# Side-chain swaps in a minibinder against prefoldin subunit alpha

The target was prefoldin subunit alpha from Methanosarcinaceae.

Target sequence: MAEVSEEIRNLAARHQEFQRQAEALRQEMSMVQASIASCDQAIATINELKAASEAGRAAETMVPVGFGSYVYAEVKNPDKVVVNLGAGFSAEETAEAAVETLNRRKEQLTKILEQMNASLTKIAQGMQALETEAAKIQPGQA

Starting binder sequence: VPRIEDPSGRRRLALNFNGGSGSSPEARLFQAFLDAIFAIFDNGSGDDDDIEFAVFFFSLSMEEIKEEEER

In silico complex, binder last:
Amino acid sequence: MAEVSEEIRNLAARHQEFQRQAEALRQEMSMVQASIASCDQAIATINELKAASEAGRAAETMVPVGFGSYVYAEVKNPDKVVVNLGAGFSAEETAEAAVETLNRRKEQLTKILEQMNASLTKIAQGMQALETEAAKIQPGQA
Amino acid sequence: VPRIEDPSGRRRLALNFNGGSGSSPEARLFQAFLDAIFAIFDNGSGDDDDIEFAVFFFSLSMEEIKEEEER
């Protein structure tokens, strides 16, 4: 009786640790996913402003001025983009080059997300193994 | 990204501007993580071992921040 109770508690503790690790990893993956979405938003904005300018339309946008308020602005040169490279550096690039840079960053982030997802799968497999082991100890195991 | 309606009812593409707020320890750590990842890709072959270490270190550091916040 006491030996079975201790074994079940040990399995539950290990399972809880895997759950904590999975929750933390999902949060970290969400941060990476948000960065990918931010890359996509930047690409879409650059492409729309460039397309408007090439069609002879105003390349209009709204600029935040605080307290959730905005002013309308026209982008003077949509083919001149300052791209964040990281580590405190930015580069001035053409719209085409900026989109290429952002697509490359998105690919790199996607590779990171794939590795994180593989890690999450390993954690899920470890949790399933503990659930199977616990079922062997308790009556009514499937 | 805010969705903003103007008087004409037209939807405009809004710039995503999140300037000025102080960053949390988690946000600063995440930015340092991205800087390290991009450096691995920009200056190297994107070696899987270096990437795995950077991911591991990021996760470990995030856990340390959470433990300090619970104190």

All structures and outcomes below were predicted by computer, and none was checked by experiment.

Mutant 1. The starting binder, the initial reference, received L13H, F30Y, L34S and F38Y. Its loop residue L13 had touched target T45 and hydrogen-bonded through the backbone to T61. In its first helix, F30 had rested on target M31 and V32, F38 on R105 and L109, and L34 had grazed S35 and L109. The swaps were expected to lower affinity sharply. No reliable pose emerged, perhaps because polar groups had entered largely greasy contacts.

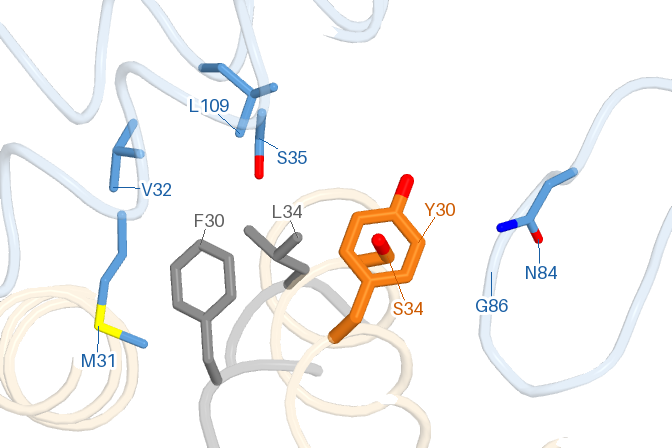
F30Y and L34S laid onto the earlier pose, with old side chains gray, new ones orange, and target residues including M31, V32, S35 and L109 blue. Here and below, any dashes link polar atoms that lie close in one sampled model; a bond that most other predictions lack is treated as absent in the text.

Mutant 2. F30I, F33T and F38M replaced three rings in the binder's first helix, including F33, which had lain against target I112 and M116. In the modelled complex, this mutant bound far less favorably than the reference. Its placement was uncertain, and the smaller or more flexible side chains may have covered the target's hydrophobic surface poorly.

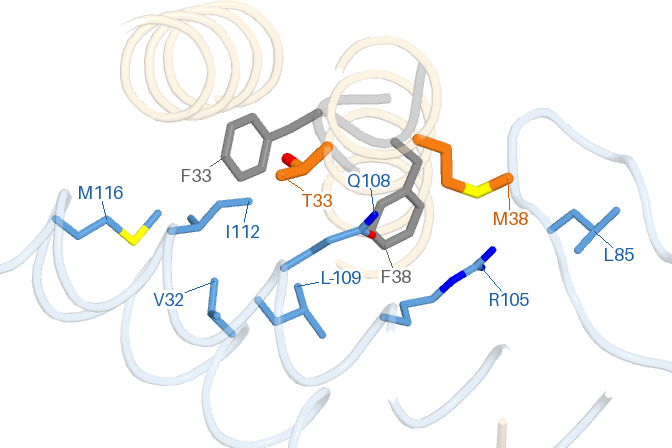
F38M and F33T with target V32, R105, L109, I112 and M116.

Mutant 3. The binder swaps were I4L, A14W and F41Y. In the loop, I4 had lacked a steady contact and A14 had brushed target Q41 and M62, while helical F41 had leaned on target Q108 and K111. When these were introduced, predicted binding was essentially unchanged, and the reference stayed. In a shifted pose, L4 grazed target E92, and W14 met V82 and formed a backbone hydrogen bond with S90. Y41 kept only Q108, and binder F33 lost target M116, so gains and losses may have cancelled.

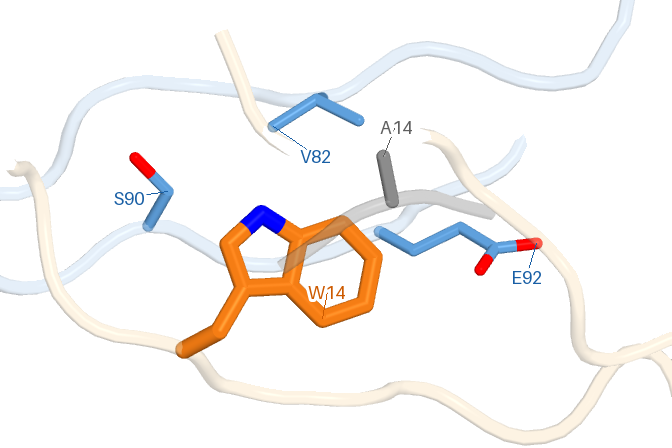
A14W with target V82, S90 and E92, the old binder laid onto the new pose.

Mutant 4. P2I altered a binder loop residue with no steady contact, L13G removed the side chain beside target T45, and F30Y and F38Y added hydroxyls to the rings on target M31/V32 and R105/L109. Set against the reference, its computed binding was far inferior. The model could not place it reliably. Burying hydroxyls may have been costly, although glycine could also have loosened the loop.

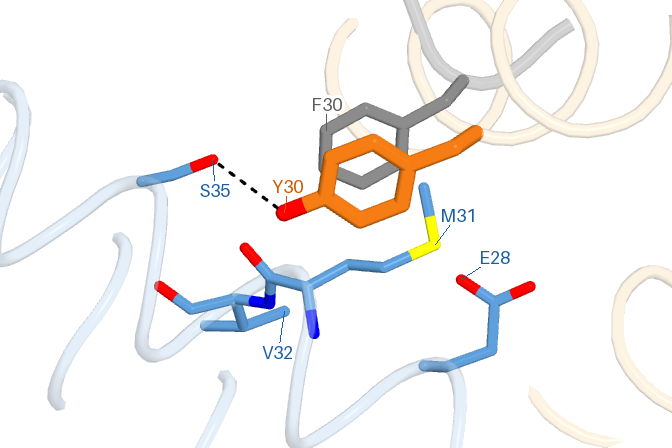
F30Y with target E28, M31, V32 and S35.

Mutant 5. This mutant carried R12H, L15I, F38L and D42E. In the binder's loop, R12 had touched target M62 and Y72, and L15 had paired its backbone with M62. Binder F38 and D42 had both met target R105, the latter through a salt bridge. For predicted binding, the combination was highly detrimental. No dependable pose remained, suggesting that preserving greasiness at 38 and charge at 42 was not enough, though the loop swaps could have been responsible.

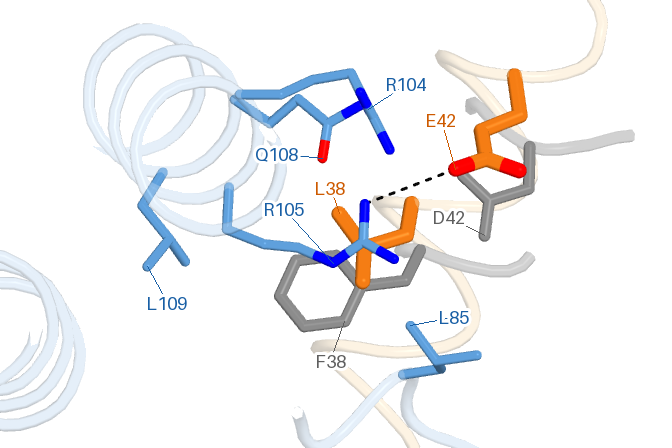
F38L and D42E with target R104, R105, Q108 and L109.

Mutant 6. L13A, E26L and E63F changed the binder's contact with target T45, a first-helix residue grazing target M31, and a second-helix salt bridge to target R20. They were expected to reduce affinity greatly. The pose moved, A13 held no steady contact, L26 brushed target Q27, and F63 lay against R20. A ring probably made a poor substitute for the charge pair.

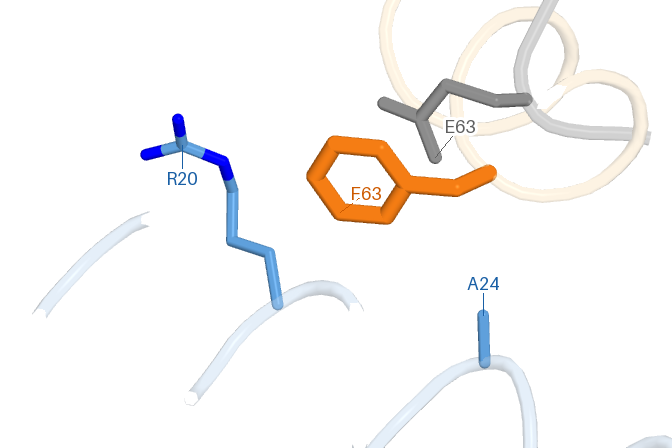
E63F with target R20 and A24.

Mutant 7. The swaps were R12K, F17Y, I37K and M62Q. Binder R12 had touched target M62 and Y72, loop residue F17 had covered P64, and first-helix I37 had rested on I112. The binder's own M62 had skimmed target Q27, E28 and M31. This mutant was modelled to bind much less favorably than the reference. It had no trustworthy pose, and placing a charge against hydrophobic I112 was one plausible cause.

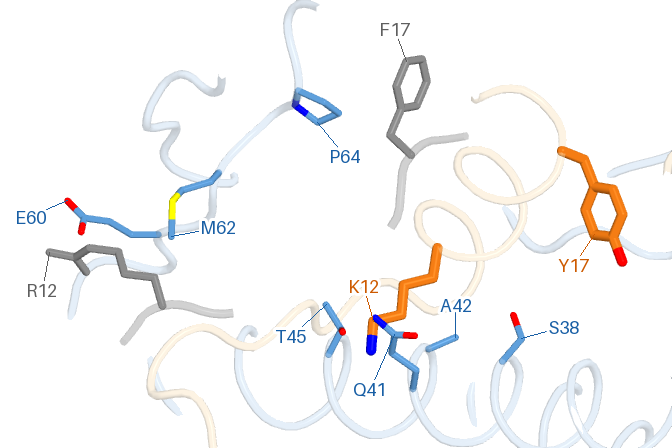
R12K and F17Y laid onto the earlier pose, with target T45, E60, M62 and P64.

Mutant 8. F33Q and F38W altered the binder rings on target I112/M116 and R105/L109, while E52D shortened a second-helix residue just reaching target Q115. With these introduced, predicted binding was severely weakened. The binder found no convincing position. Glutamine may have been too polar for its surroundings, or tryptophan too bulky.

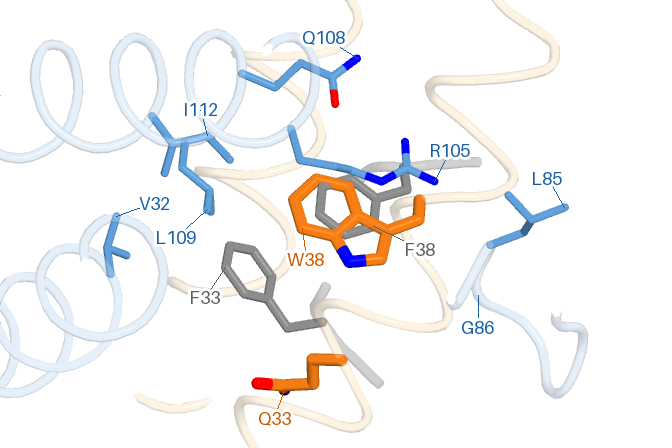
F38W and F33Q with target V32, R105, L109 and I112.

Mutant 9. V1I changed the binder's free tip, F33Y its ring on target I112 and M116, and E52P its slight contact with target Q115. Compared with the reference, modelled binding was much poorer. No pose was credible. Proline lacks the backbone hydrogen that a helix needs and may have distorted the second helix, so the tyrosine could not be judged separately.

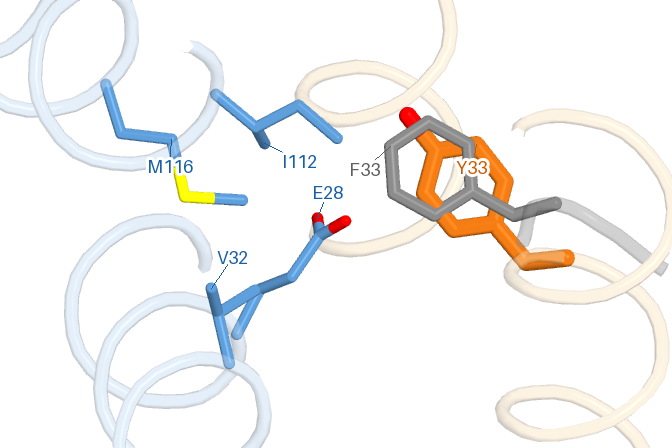
F33Y with target E28, V32, I112 and M116.

Mutant 10. The binder received V1L at its tip, L15Q where its backbone had paired with target M62, and I37W where it had touched target I112. For computed binding, the set was strongly detrimental. The complex could not be modelled with confidence, possibly because tryptophan crowded a space suited to isoleucine.

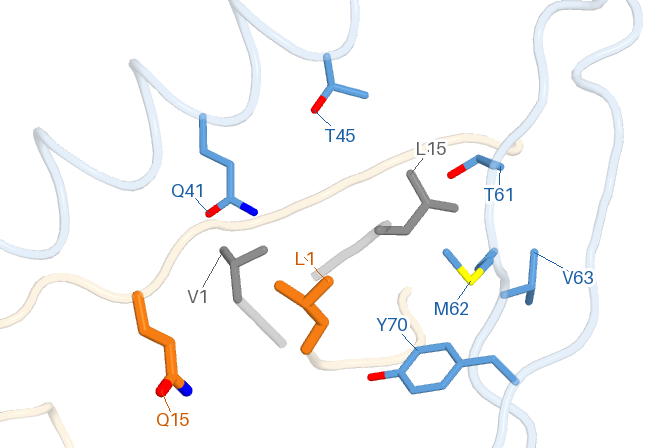
L15Q and V1L laid onto the earlier pose, with target T61, M62, V63 and Y70.

Mutant 11. L13A and F17M changed binder loop residues on target T45 and P64, and I51R changed a second-helix residue on target I112. The swaps were expected to lower affinity. Neither new loop residue held a steady contact, and binder E63 lost its salt bridge to target R20. R51 still lay against I112, presumably through its hydrocarbon stem, so the lost contacts offered the likelier explanation.

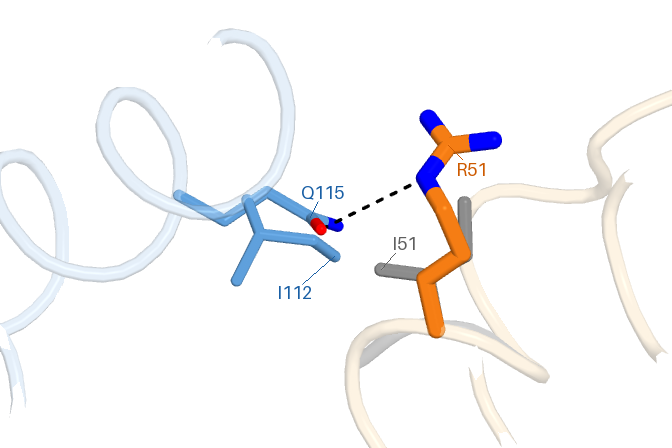
I51R with target I112 and Q115.

Mutant 12. F17Y, I37T, F41L and D42Q altered the binder's contacts with target P64, I112, Q108/K111 and R105, respectively. In the model, this mutant bound far less favorably than the reference. T37 and L41 kept their partners in a shifted pose, but Y17 let go, and neutral Q42 only brushed target R104, R105 and Q108. Binder L34 gained target L109 and F38 gained Q108, while I51 left I112. The added packing apparently could not offset the losses, which included the salt bridge.

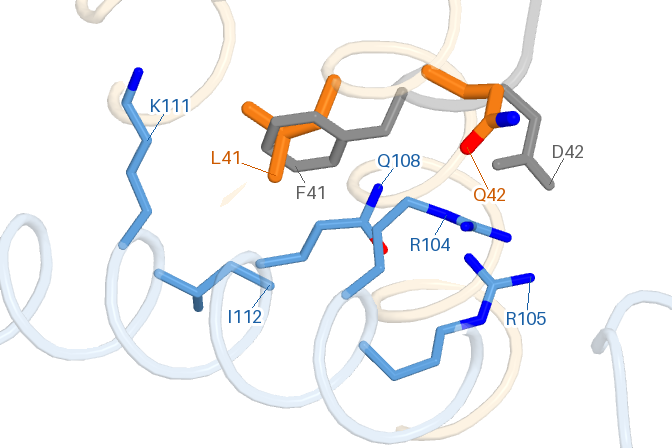
F41L and D42Q with target R104, R105, Q108 and K111.

Mutant 13. The swaps were A14Y, F38Q, F41S and D48Y. Binder A14 had grazed target Q41 and M62, second-helix D48 had grazed Q115, and the two rings had covered R105, L109, Q108 and K111. Once these were introduced, predicted binding fell steeply. No reliable pose was found, probably because the polar replacements for the rings offered little packing surface.

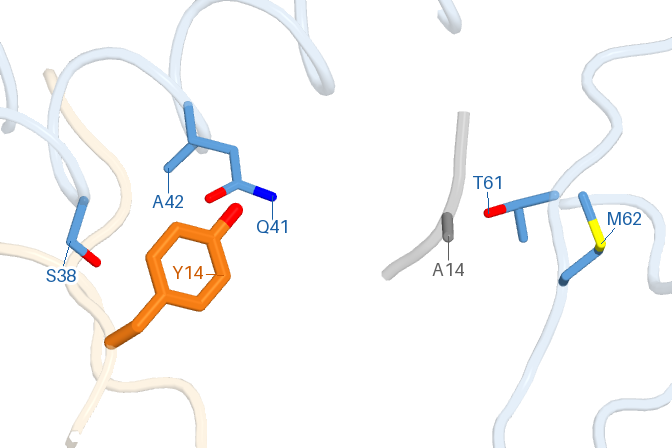
A14Y laid onto the earlier pose, with target S38, Q41, T61 and M62.

Mutant 14. This mutant combined N16E, at a binder loop position without steady contact, with F33M, D35Y and F41M. Binder F33 had touched target I112 and M116, F41 had touched Q108 and K111, and D35 had hydrogen-bonded to the backbone of A87. Against the reference, its computed binding was far inferior. The pose shifted, leaving E16 and M33 unengaged, M41 with the same partners, and Y35 on target N84, L85 and G86. Binder L34 gained target L109, F38 gained Q108 and D42 paired with R104, but I51 left I112. Losing the hydrogen bond and packing around I112 may have outweighed the gains.

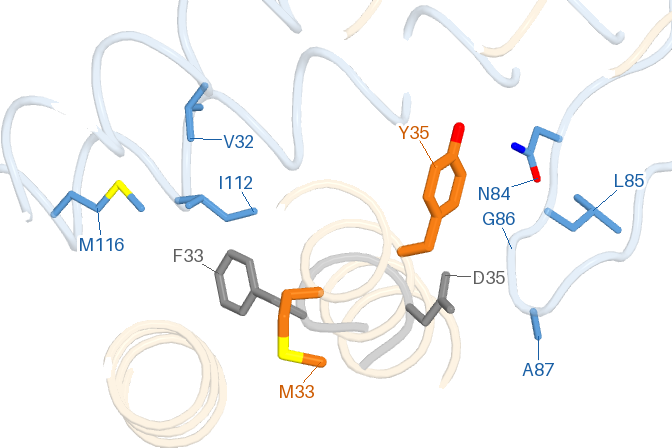
D35Y and F33M with target N84, L85, G86, A87, I112 and M116.

Mutant 15. V1S changed the binder's free tip, L15N the residue backbone-paired with target M62, and I51L the residue on target I112. For predicted binding, the trio was beneficial, and it became the reference. The pose shifted, and neither S1 nor N15 held a steady contact, so the M62 pairing appeared dispensable. L51 reached target K111 as well as I112. Leucine's different branching may have fitted better, though no mutant isolated it.

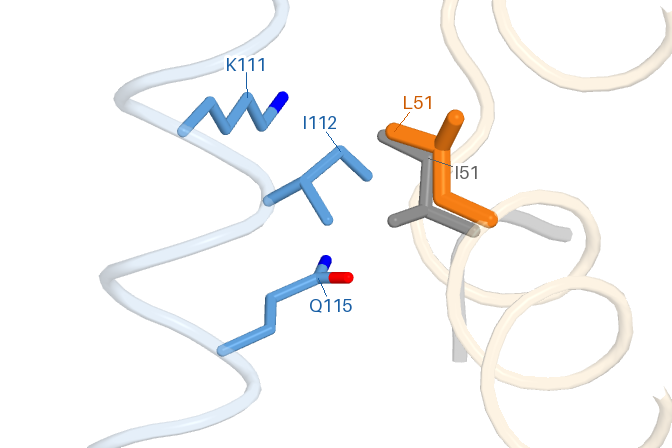
I51L with target K111, I112 and Q115.

Mutant 16. A14P, D49E, V55I and S59H were added to the new reference. Binder A14 and D49 had lacked steady contacts, while in the second helix V55 had touched target I112 and M116, and S59 had hydrogen-bonded to E28. The swaps were expected to raise affinity, and all were carried forward. In an adjusted pose, P14 and E49 remained free, I55 kept both partners, and H59 both hydrogen-bonded to E28 and lay against it. Binder L51 gained target Q115. Fuller packing plausibly outweighed the new proximity of binder E63 to like-charged target E28.

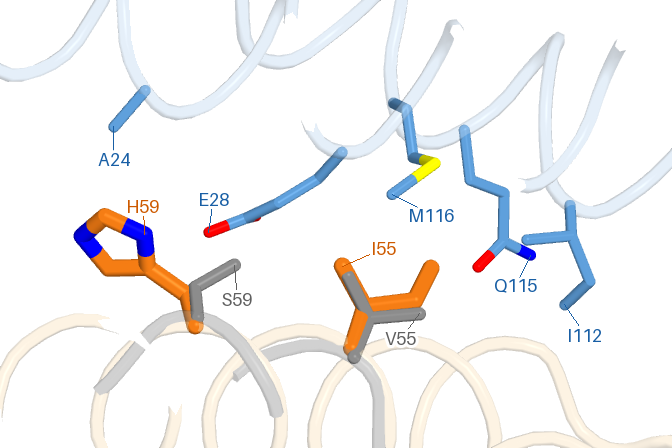
V55I and S59H with target E28, I112, Q115 and M116.

Mutant 17. The swaps were F30V, I37N, F41Y and F58Y. In the current reference, binder F30 had covered target M31, V32 and S35, I37 had touched I112, F41 had touched Q108 and K111, and second-helix F58 had met E28 and M31. The mutant was modelled to bind far less favorably. Its pose was unresolved. Since F41Y had been tolerated in mutant 3, the other swaps, which shrank or polarized hydrophobic contacts, were likelier causes.

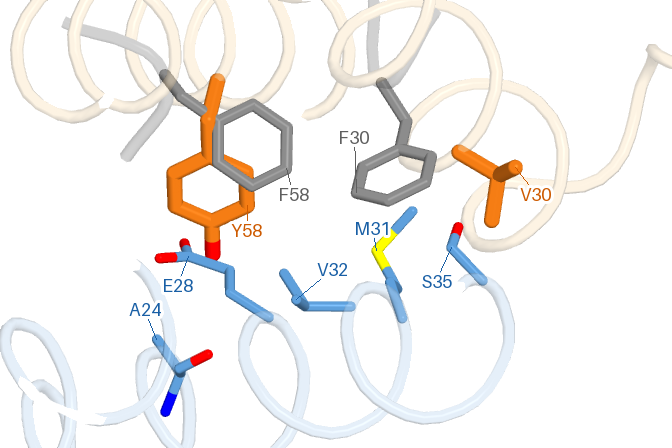
F58Y and F30V laid onto the earlier pose, with target E28, M31, V32 and S35.

Mutant 18. This mutant carried F17W, F30M, F33W and E52N. Binder F17 had rested on target P64 and F30 on M31, V32 and S35, while F33 now only skimmed V32 and I112, and E52 skimmed Q115. With the swaps introduced, predicted binding was weakened. W17 let go, M30 kept M31 and V32, W33 pressed on V32 and I112, and N52 still grazed Q115. The pose shifted, bringing binder L34 onto target L109 and binder M62 onto M31. However, binder D35 lost its hydrogen bond to target A87, and F41 and D48 lost their packing and salt bridge with K111, which probably cost more.

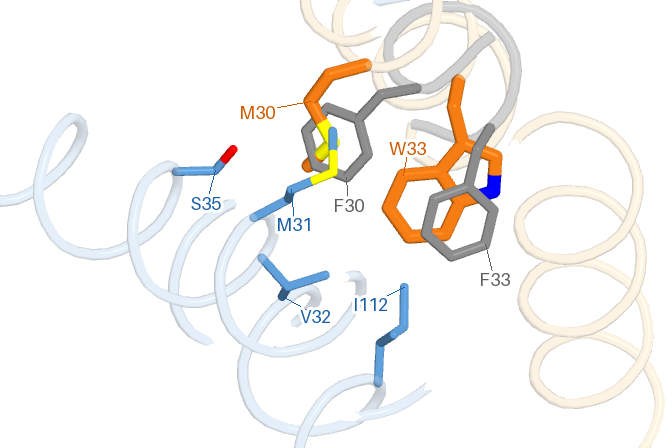
F30M and F33W with target M31, V32, S35 and I112.

Mutant 19. F17L, F30L and F38I replaced the binder rings on target P64, M31/V32/S35 and R105/L109, and L51H changed the residue on target K111, I112 and Q115. Set against the reference, computed binding was far inferior. No dependable pose emerged, suggesting that aliphatic side chains did not reproduce the rings' fit, or that histidine was too polar at 51.

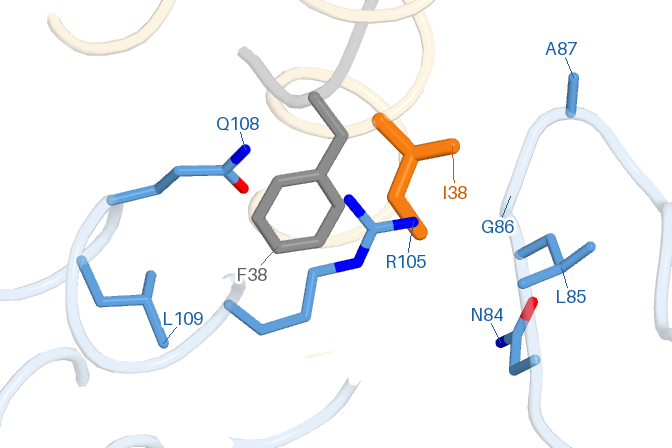
F38I with target L85, R105, Q108 and L109.

The best design was mutant 16, carrying V1S, A14P, L15N, D49E, I51L, V55I and S59H. It was predicted to bind far better than the starting binder, with a confidently modelled interface.

Final binder sequence: SPRIEDPSGRRRLPNNFNGGSGSSPEARLFQAFLDAIFAIFDNGSGDDEDLEFAIFFFHLSMEEIKEEEER

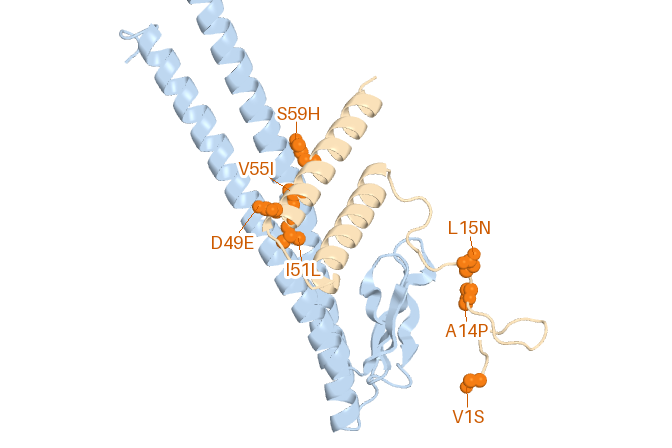
The whole final complex, with the target pale blue, the binder pale orange and the changed side chains as orange spheres.

The predictions favored a hydrophobic core contributed by both binder helices. Phenylalanines suited position 30 on target M31, V32 and S35, position 38 on R105 and L109, and position 58 on E28 and M31. Position 41 suited a ring against target Q108 and K111, and loop residue F17 covered P64. Target I112 favored medium-sized aliphatic partners, supplied by binder I37, L51 and I55, the last also reaching M116.

Around that core, the models favored matched polar groups: binder D42, D48 and E63 opposite target R105, K111 and R20, D35 at the backbone of A87, H59 at E28, and K66 at Q27. They disfavored mutants that replaced binder L13, F17, F30, F33, I37 or F38, or gave up the salt bridges at 42 or 63. Because swaps always came in groups, these single-position preferences remained inferences. Overall, the predictions favored keeping the first helix intact and refining the second with modest changes that added packing while preserving polar contacts.